Researcher: The target is a type II toxin-antitoxin system RelE/ParE family toxin from Bacillales.

Target sequence: MVKIKWSLPAVKDLEEKCTYIAQDSNEYARMFAQRIIETIESVAVFPLSGRVAPEMKNETIGEKIYSNYRIIYQINNENIEIVRIIHNARELSKLDQ

Starting minibinder: MTEQEKKVLEKIEKLIEEMEKDGKVSEALYKAAVSLKDDYIENIKDDAAASEAAKRLIKLFKNLFEAEKNQ

Structure prediction before any mutation:
């Protein structure tokens, strides 16, 4: 298991998503946050279990998908840094390119 | 280490102690809190972004922990 480091942008992303979801359901916002945390902890156990983020073209930048969200992380020797948590726009990117 | 950084570390430690006393916290949330403590200690170089990230995560983890206790 590698160490986890949270970037400030990733923490703000998580907060923003939780706040948005809470407008509809506080319970679902809480479940969402719990699932994101669970997913991130699973990446720490198996850092190569995700896939290379398509737009990054960098083998040390991975992604893990939960629901409509992408967890973007950087794989380092001693840690995984959570870089962003963004809405999955891959479908739109394919159409634009 | 500044006084503000000491306060942040104390909050992380208190949260972890409460989780350990409870004994019913989810494994993922407990590990995340421990990881946050370890990361904060390593990055105590007075990095304002790291300190702000830690404060925000502590609040989030505490809210999740309190919700689990009430279930």
């Amino acid at each position: 298991m590698v160490k986890i480091k949270w970037s400030l942008p990733a923490v703000k992303d998580l907060e923003e998503k939780c706040t948005y979801i809470a407008q509809d359901s506080n319970e679902y916002a809480r479940m969402f946050a719990q699932r994101i945390i669970e997913t991130i902890e699973s990446v720490a156990v198996f850092p190569l279990s995700g896939r290379v983020a398509p737009e990054m073209k960098n083998e040390t930048i991975g992604e893990k998908i939960y629901s409509n969200y992408r967890i973007i992380y950087q794989i380092n020797n001693e840690n995984i840094e959570i870089v962003r948590i963004i809405h999955n726009a891959r479908e739109l990117s394919k159409l634009d390119q | 280490m500044t006084e503000q950084e000491k306060k942040v570390l104390e909050k992380i430690e208190k949260l972890i102690e409460e989780m350990e006393k409870d004994g019913k916290v989810s494994e993922a949330l407990y590990k995340a809190a421990v990881s946050l403590k370890d990361d904060y200690i390593e990055n105590i170089k007075d990095d304002a972004a790291a300190s702000e990230a830690a404060k925000r995560l502590i609040k989030l983890f505490k809210n999740l922990f309190e919700a689990e206790k009430n279930q």

Modeller: All structures and effects here are computed, not measured, with outcomes judged by comparing the scores of predicted interfaces.

Researcher: What does L64A do? Leu64, on the binder's third helix, rests against target Arg30 and Ala33.

Modeller: It is expected to help, and becomes the working design. Ala64 touches target Ala33 and Gln34, while binder Ala28, Leu29 and Lys31 pick up target Glu41, Ile37 and Met1, respectively. The smaller side chain probably lets the helices settle closer.

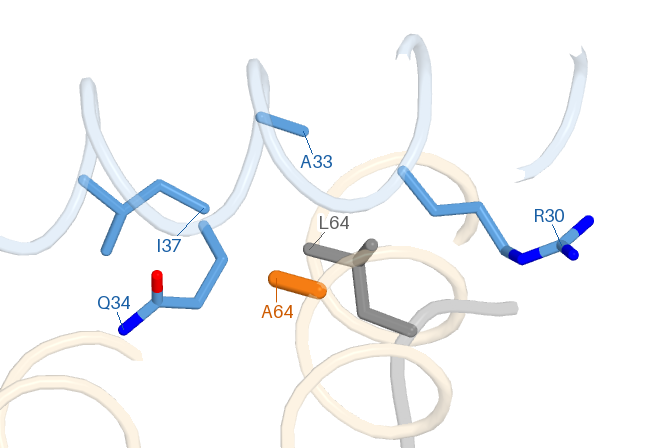
L64A near target Arg30, Ala33 and Gln34, with the old side chain gray, the new one orange and target residues blue. Only one of the repeated predictions is pictured each time, with dashes for its possible hydrogen bonds; the text goes by what most predictions agree on, which may be fewer bonds.

Researcher: And F61I+A64D? Phe61, also on the third helix, meets target Ile37, and Ala64 sits against Ala33 and Gln34.

Modeller: This variant is far inferior by the score, with no reliable binding pose. Burying a charge at 64 could be costly, as could losing the aromatic ring at 61, but their effects cannot be separated.

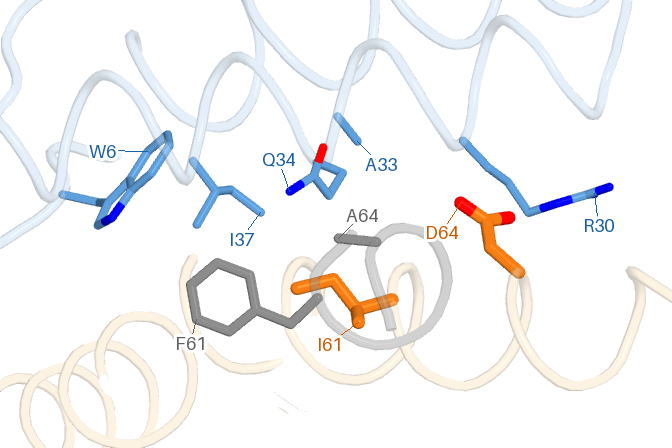
F61I+A64D overlaid on the earlier pose, near target Ala33, Gln34 and Ile37.

Researcher: On the binder's second helix, Asp39 lies against target Lys5. What about D39W?

Modeller: By the score it is superior, so it carries forward. Trp39 reaches both Lys5 and Trp6, and its broad ring plausibly covers this target strand better. Binder Ser26 gains a hydrogen bond to target Glu38, although some contacts with target Met1 and Glu41 disappear.

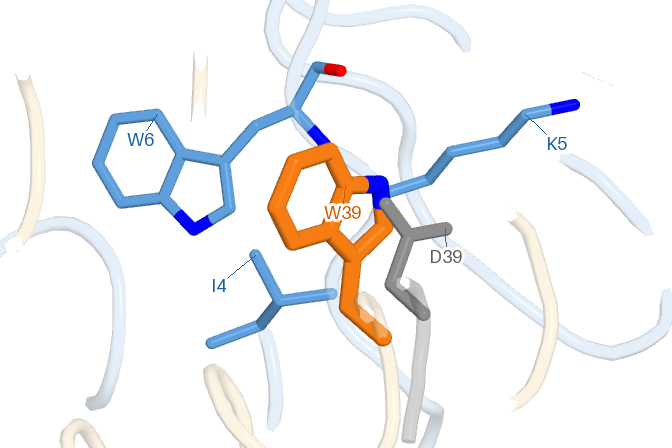
D39W beside target Ile4, Lys5 and Trp6.

Researcher: Leu36, on that same helix, has no consistent contact with the target. How does L36I fare?

Modeller: It is expected to hurt badly, and no dependable pose emerges. Target contacts don't explain this. Isoleucine branches close to the backbone, which may disturb the binder's own helix packing.

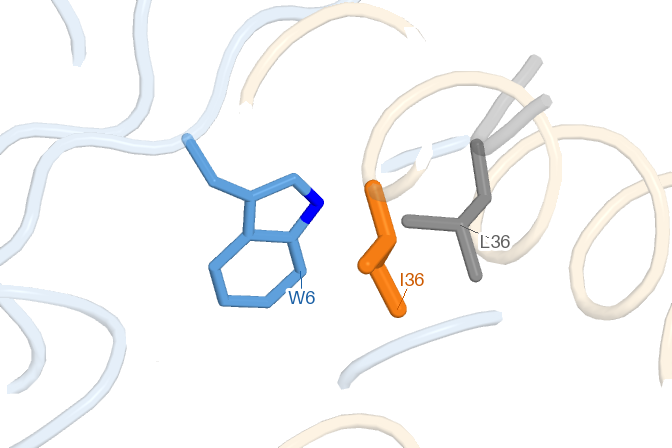
L36I with target Trp6.

Researcher: Take A28S+L57I. Binder Ala28 touches target Glu38, and Leu57 lies against target Trp6 and Val11.

Modeller: The pair is much inferior by the score, and its placement is uncertain. Isoleucine may fit that hydrophobic patch poorly, or serine may weaken the second helix. Either could be responsible.

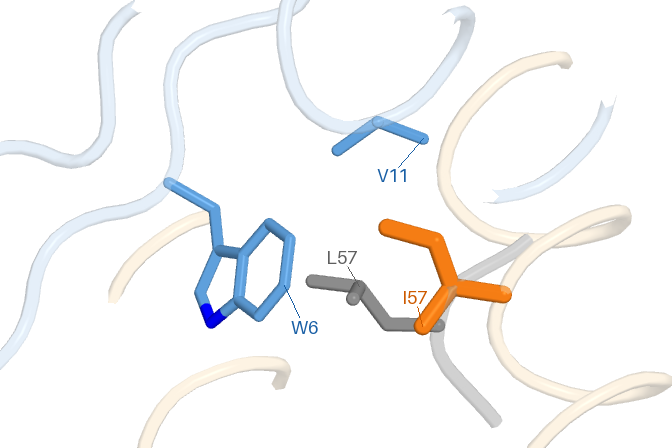
L57I beside target Trp6 and Val11.

Researcher: What about E52W+L60V, on the third helix? Glu52 touches target Leu8, while Leu60 covers target Leu14, Glu15 and Cys18.

Modeller: Together they are expected to hurt a great deal. Trp52 spreads over Leu8, Val11 and Lys12, and Val60 trades Glu15 for Ala33. Binder Arg56 loses target Val11, and Ser26 loses its hydrogen bond. Extra bulk at one site and less at the other may shift the binder, despite the new contacts.

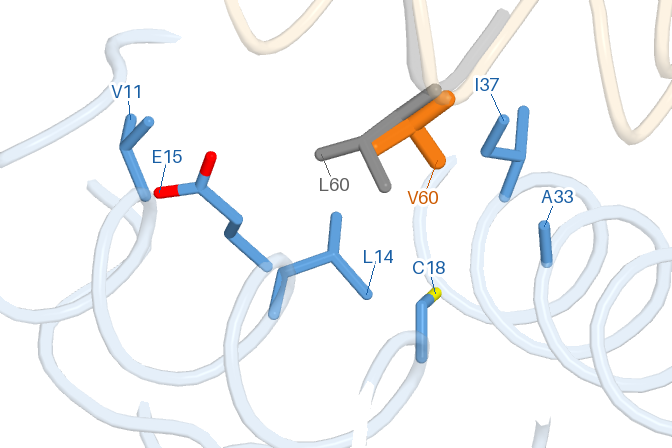
L60V among target Leu14, Glu15, Cys18 and Ala33.

Researcher: Binder Asn63 leans on target Arg30. What happens with N63M?

Modeller: The score is essentially level, so Asn63 stays. Met63 keeps Arg30 and extends to target Cys18 and Ala29, while binder Ala67 gains target Gln34. Those additional contacts bring no evident benefit.

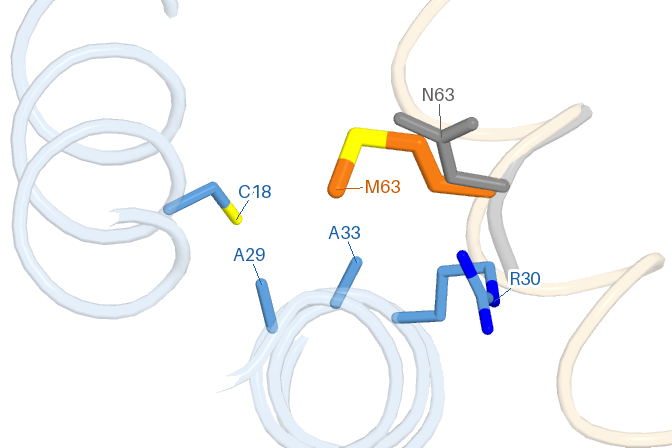
N63M near target Cys18, Ala29 and Arg30.

Researcher: And L29K, where the second helix's Leu29 meets target Ile37?

Modeller: It is inferior by a wide margin, and the prediction finds no convincing pose. Lysine likely puts a charge where leucine supplies a hydrophobic partner for Ile37.

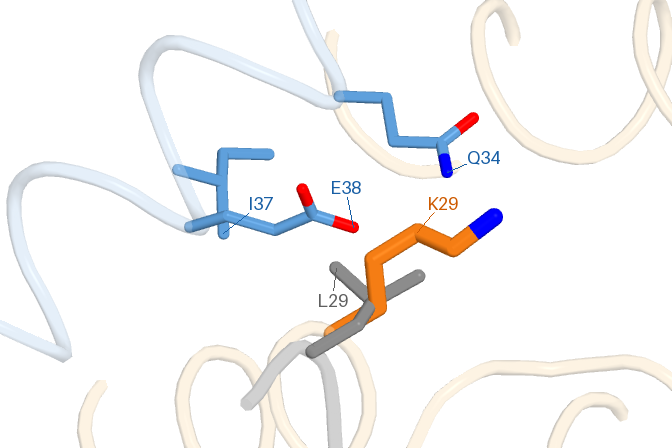
L29K near target Gln34, Ile37 and Glu38.

Researcher: Consider L36Y+E68L. Binder Leu36 lacks a lasting target contact, and Glu68 sits near the similarly charged target Glu38.

Modeller: This variant is expected to hurt severely, leaving the pose unresolved. Any relief of charge repulsion may be outweighed by fitting a bulky tyrosine at 36. That agrees with the sensitivity seen with L36I, though neither change is isolated here.

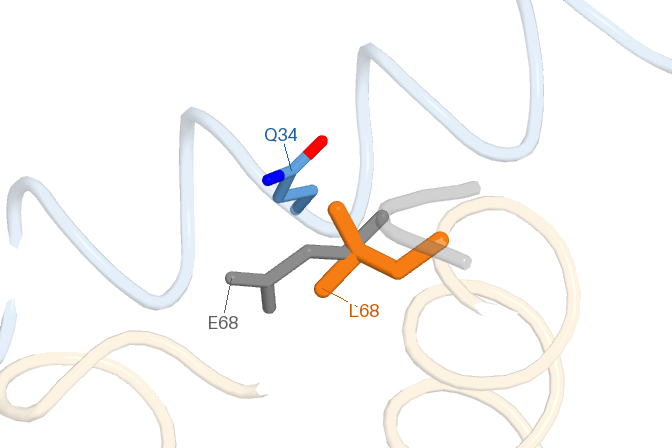
E68L overlaid on the earlier pose, beside target Gln34.

Researcher: Ala49, on the third helix, touches target Leu8. What does A49E do?

Modeller: The score marks it as far inferior. Glu49 still touches Leu8, but binder Ala53 no longer does. A longer, charged side chain may push the helix away from this nonpolar spot.

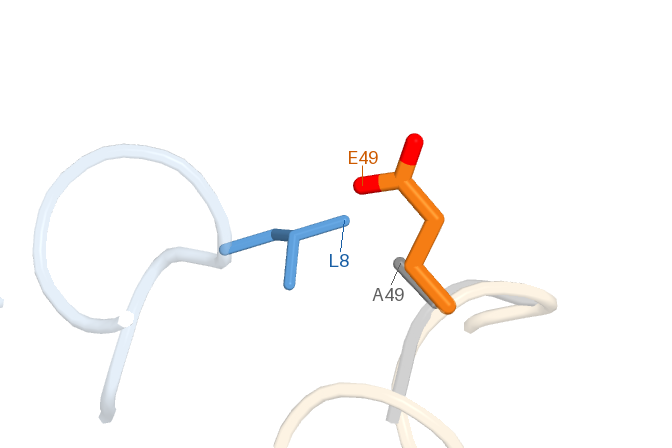
A49E beside target Leu8.

Researcher: How about A64N, replacing the alanine against target Ala33 and Gln34?

Modeller: Expect it to hurt greatly, as no trustworthy pose remains. With leucine also inferior to alanine, and aspartate part of a much poorer variant, the likely explanation is that there is little room here, especially for polar groups.

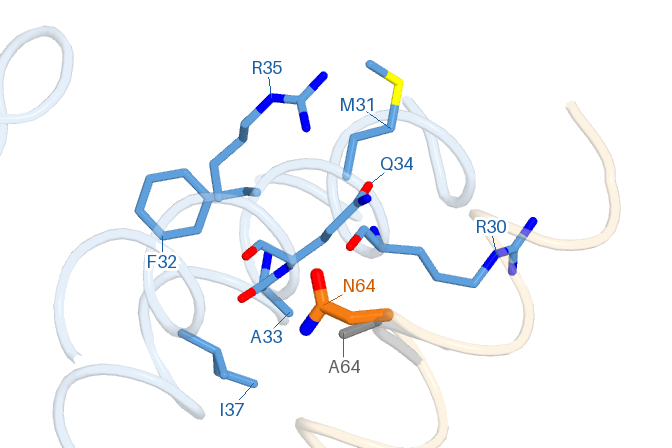
A64N overlaid on the earlier pose, near target Arg30, Ala33 and Gln34.

Researcher: What about K31R+E68A? Binder Lys31 lies against target Glu41, and Glu68 is close to target Glu38.

Modeller: This variant is superior by the score and becomes the working design. Arg31 forms a salt bridge with Glu41, while Ala68 just grazes target Gln34 and removes the pairing of negative charges. Both plausibly suit this acidic stretch, so neither gets sole credit.

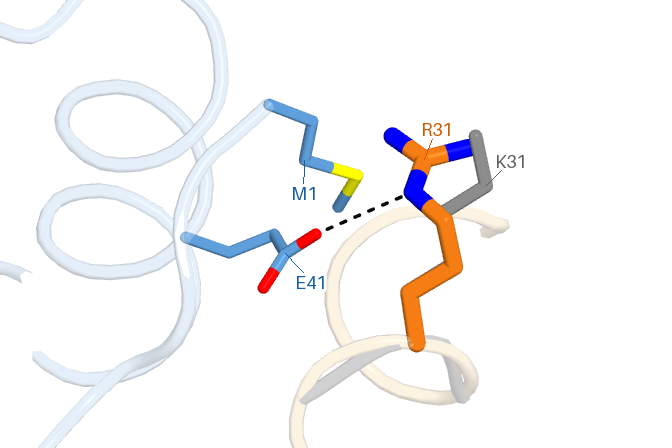
K31R with target Met1 and Glu41.

Researcher: And L29H+L57I? Binder Leu29 contacts target Ile37, and Leu57 contacts target Trp6 and Val11.

Modeller: They are expected to hurt heavily, with no credible pose. Histidine, like lysine, may be too polar for Ile37. L57I has now appeared in two much poorer variants, but never alone, so its share is unknown.

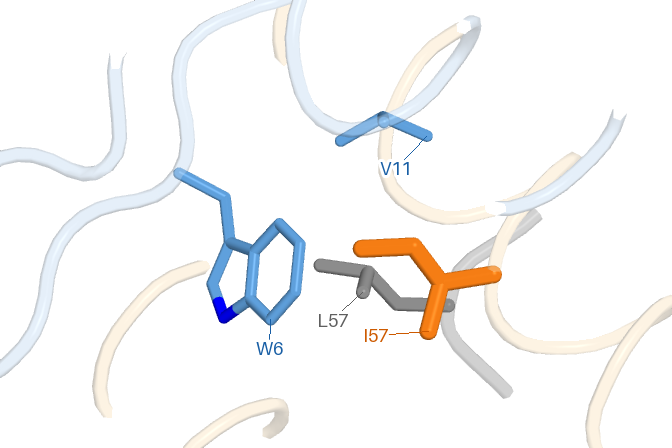
L57I near target Trp6 and Val11.

Researcher: What does N63M do in the present working design, where Asn63 still touches target Arg30?

Modeller: Again it is expected to make little difference, and it is not kept. Methionine reaches target Cys18, Ala29 and Arg30 as before, suggesting that this position accepts either side chain.

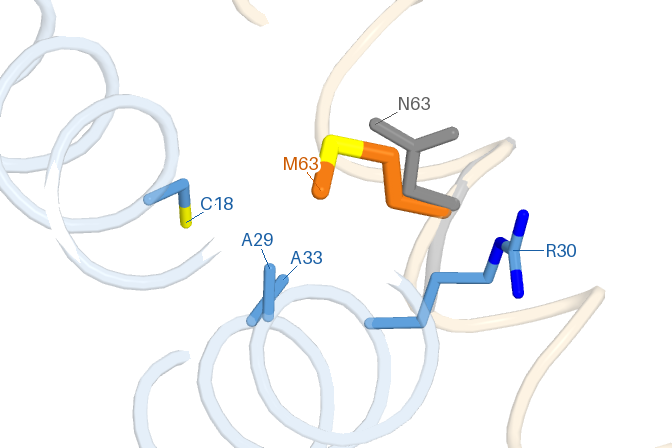
N63M beside target Cys18, Ala29 and Arg30.

Researcher: Binder Arg31 lies along target Glu41 and forms a salt bridge with it. How does R31V compare?

Modeller: It comes out far inferior by the score, without a well-defined pose. Valine lacks the reach and positive charge that lysine and arginine share, and it is less comfortable in a helix.

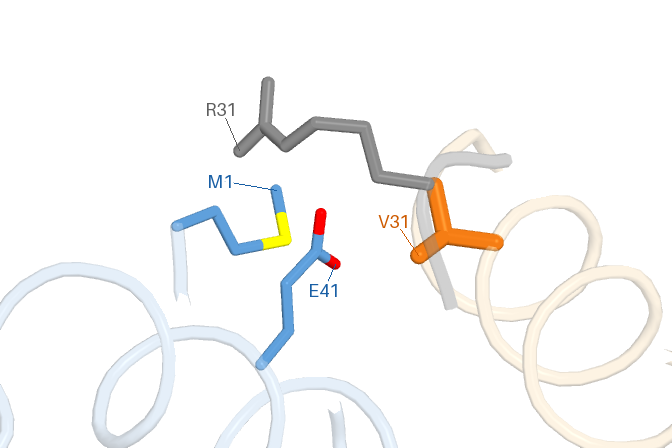
R31V near target Met1 and Glu41.

Researcher: Take E42H+A68N. Binder Glu42 has a salt bridge to target Lys3, and Ala68 only brushes target Gln34.

Modeller: The variant is neither superior nor inferior, so the working design stands. His42 has only slight contact with Lys3, while Asn68 hydrogen-bonds to Gln34. The gain may offset the loss, or both may matter little.

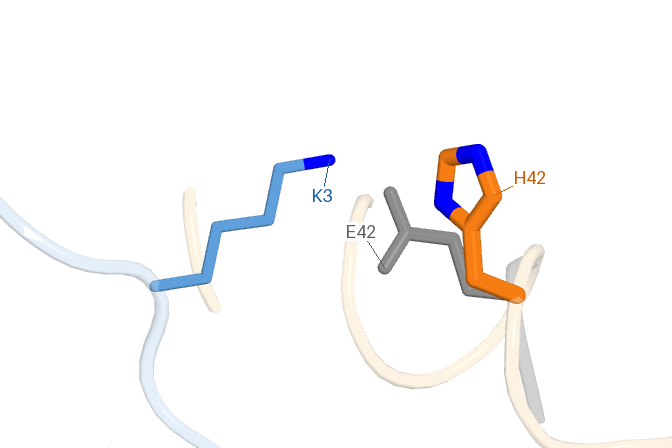
E42H beside target Lys3.

Researcher: And A67V? Ala67, near the end of the third helix, touches target Arg30 and Met31.

Modeller: That change is expected to hurt. Val67 keeps both contacts and adds target Gln34, but binder Phe61 loses target Trp6. The extra bulk may lever the helix out of position.

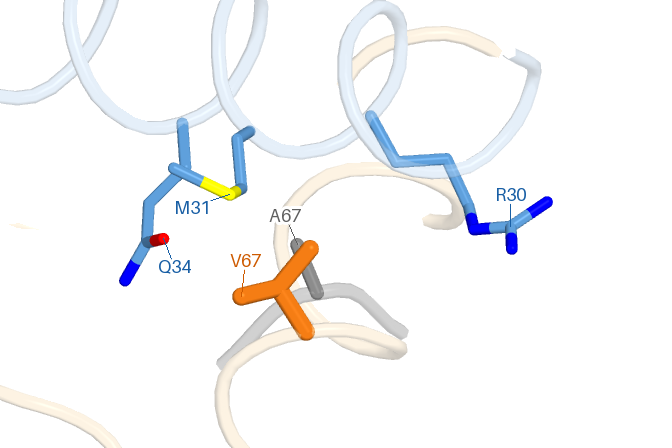
A67V with target Arg30, Met31 and Gln34.

Researcher: What about R31K+W39F? Binder Arg31 pairs with target Glu41, and Trp39 covers target Lys5 and Trp6.

Modeller: By the score it is greatly inferior, and the pose becomes unreliable. Lys31 is compatible with a pose in earlier designs, so suspicion falls on the smaller ring at 39, although this variant does not isolate it.

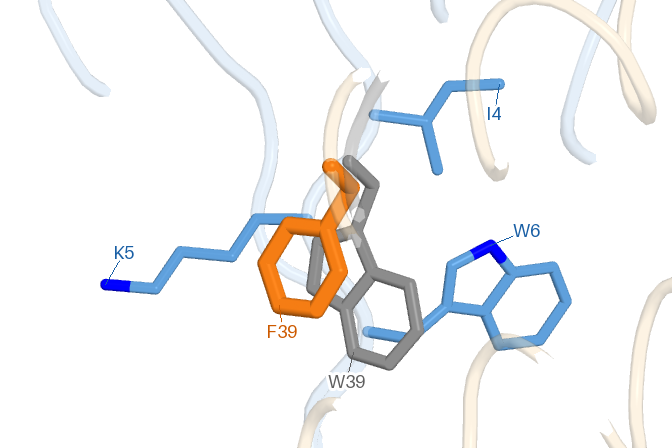
W39F overlaid on the earlier pose, near target Ile4, Lys5 and Trp6.

Researcher: Which design is best overall?

Modeller: The one carrying K31R+D39W+L64A+E68A. It is far superior to the start by the score, and its interface is predicted with confidence.

Final sequence: MTEQEKKVLEKIEKLIEEMEKDGKVSEALYRAAVSLKDWYIENIKDDAAASEAAKRLIKLFKNAFEAAKNQ

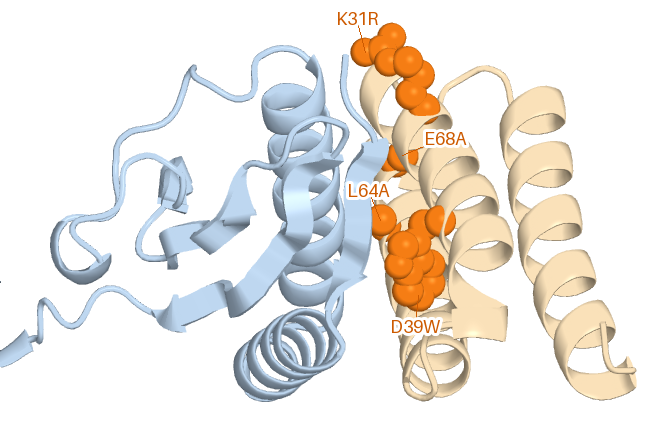
The whole final complex, with the target pale blue, the binder pale orange and side chains that differ from the start as orange spheres.

Researcher: What does this target want from a binder?

Modeller: The predictions favor a hydrophobic center presented by two helices. Binder Leu29 meets target Ile37, Phe61 meets Trp6 and Ile37, Leu57 meets Trp6 and Val11, and Leu60 meets Leu14, Glu15 and Cys18. Evidence for the last three positions comes only from paired changes. Tryptophan is favored at binder position 39, over target Lys5 and Trp6, and alanine at 49, 64 and 67, where the surfaces appear to approach closely.

Around that center, the favored design has complementary charges: binder Arg31 with target Glu41, Glu42 with Lys3, and Arg56 with Glu15, though the Glu42 pairing may be dispensable. It also has a neutral residue at 68, near target Glu38, and a hydrogen bond from binder Ser26 to that glutamate. Position 63 accepts asparagine or methionine.

The predictions argue against charged or polar replacements at binder positions 29, 49 and 64, extra bulk at 64 and 67, valine at 31, and disturbing Leu36, which may support the binder's fold. They also favor preserving the overall fit over simply adding contacts.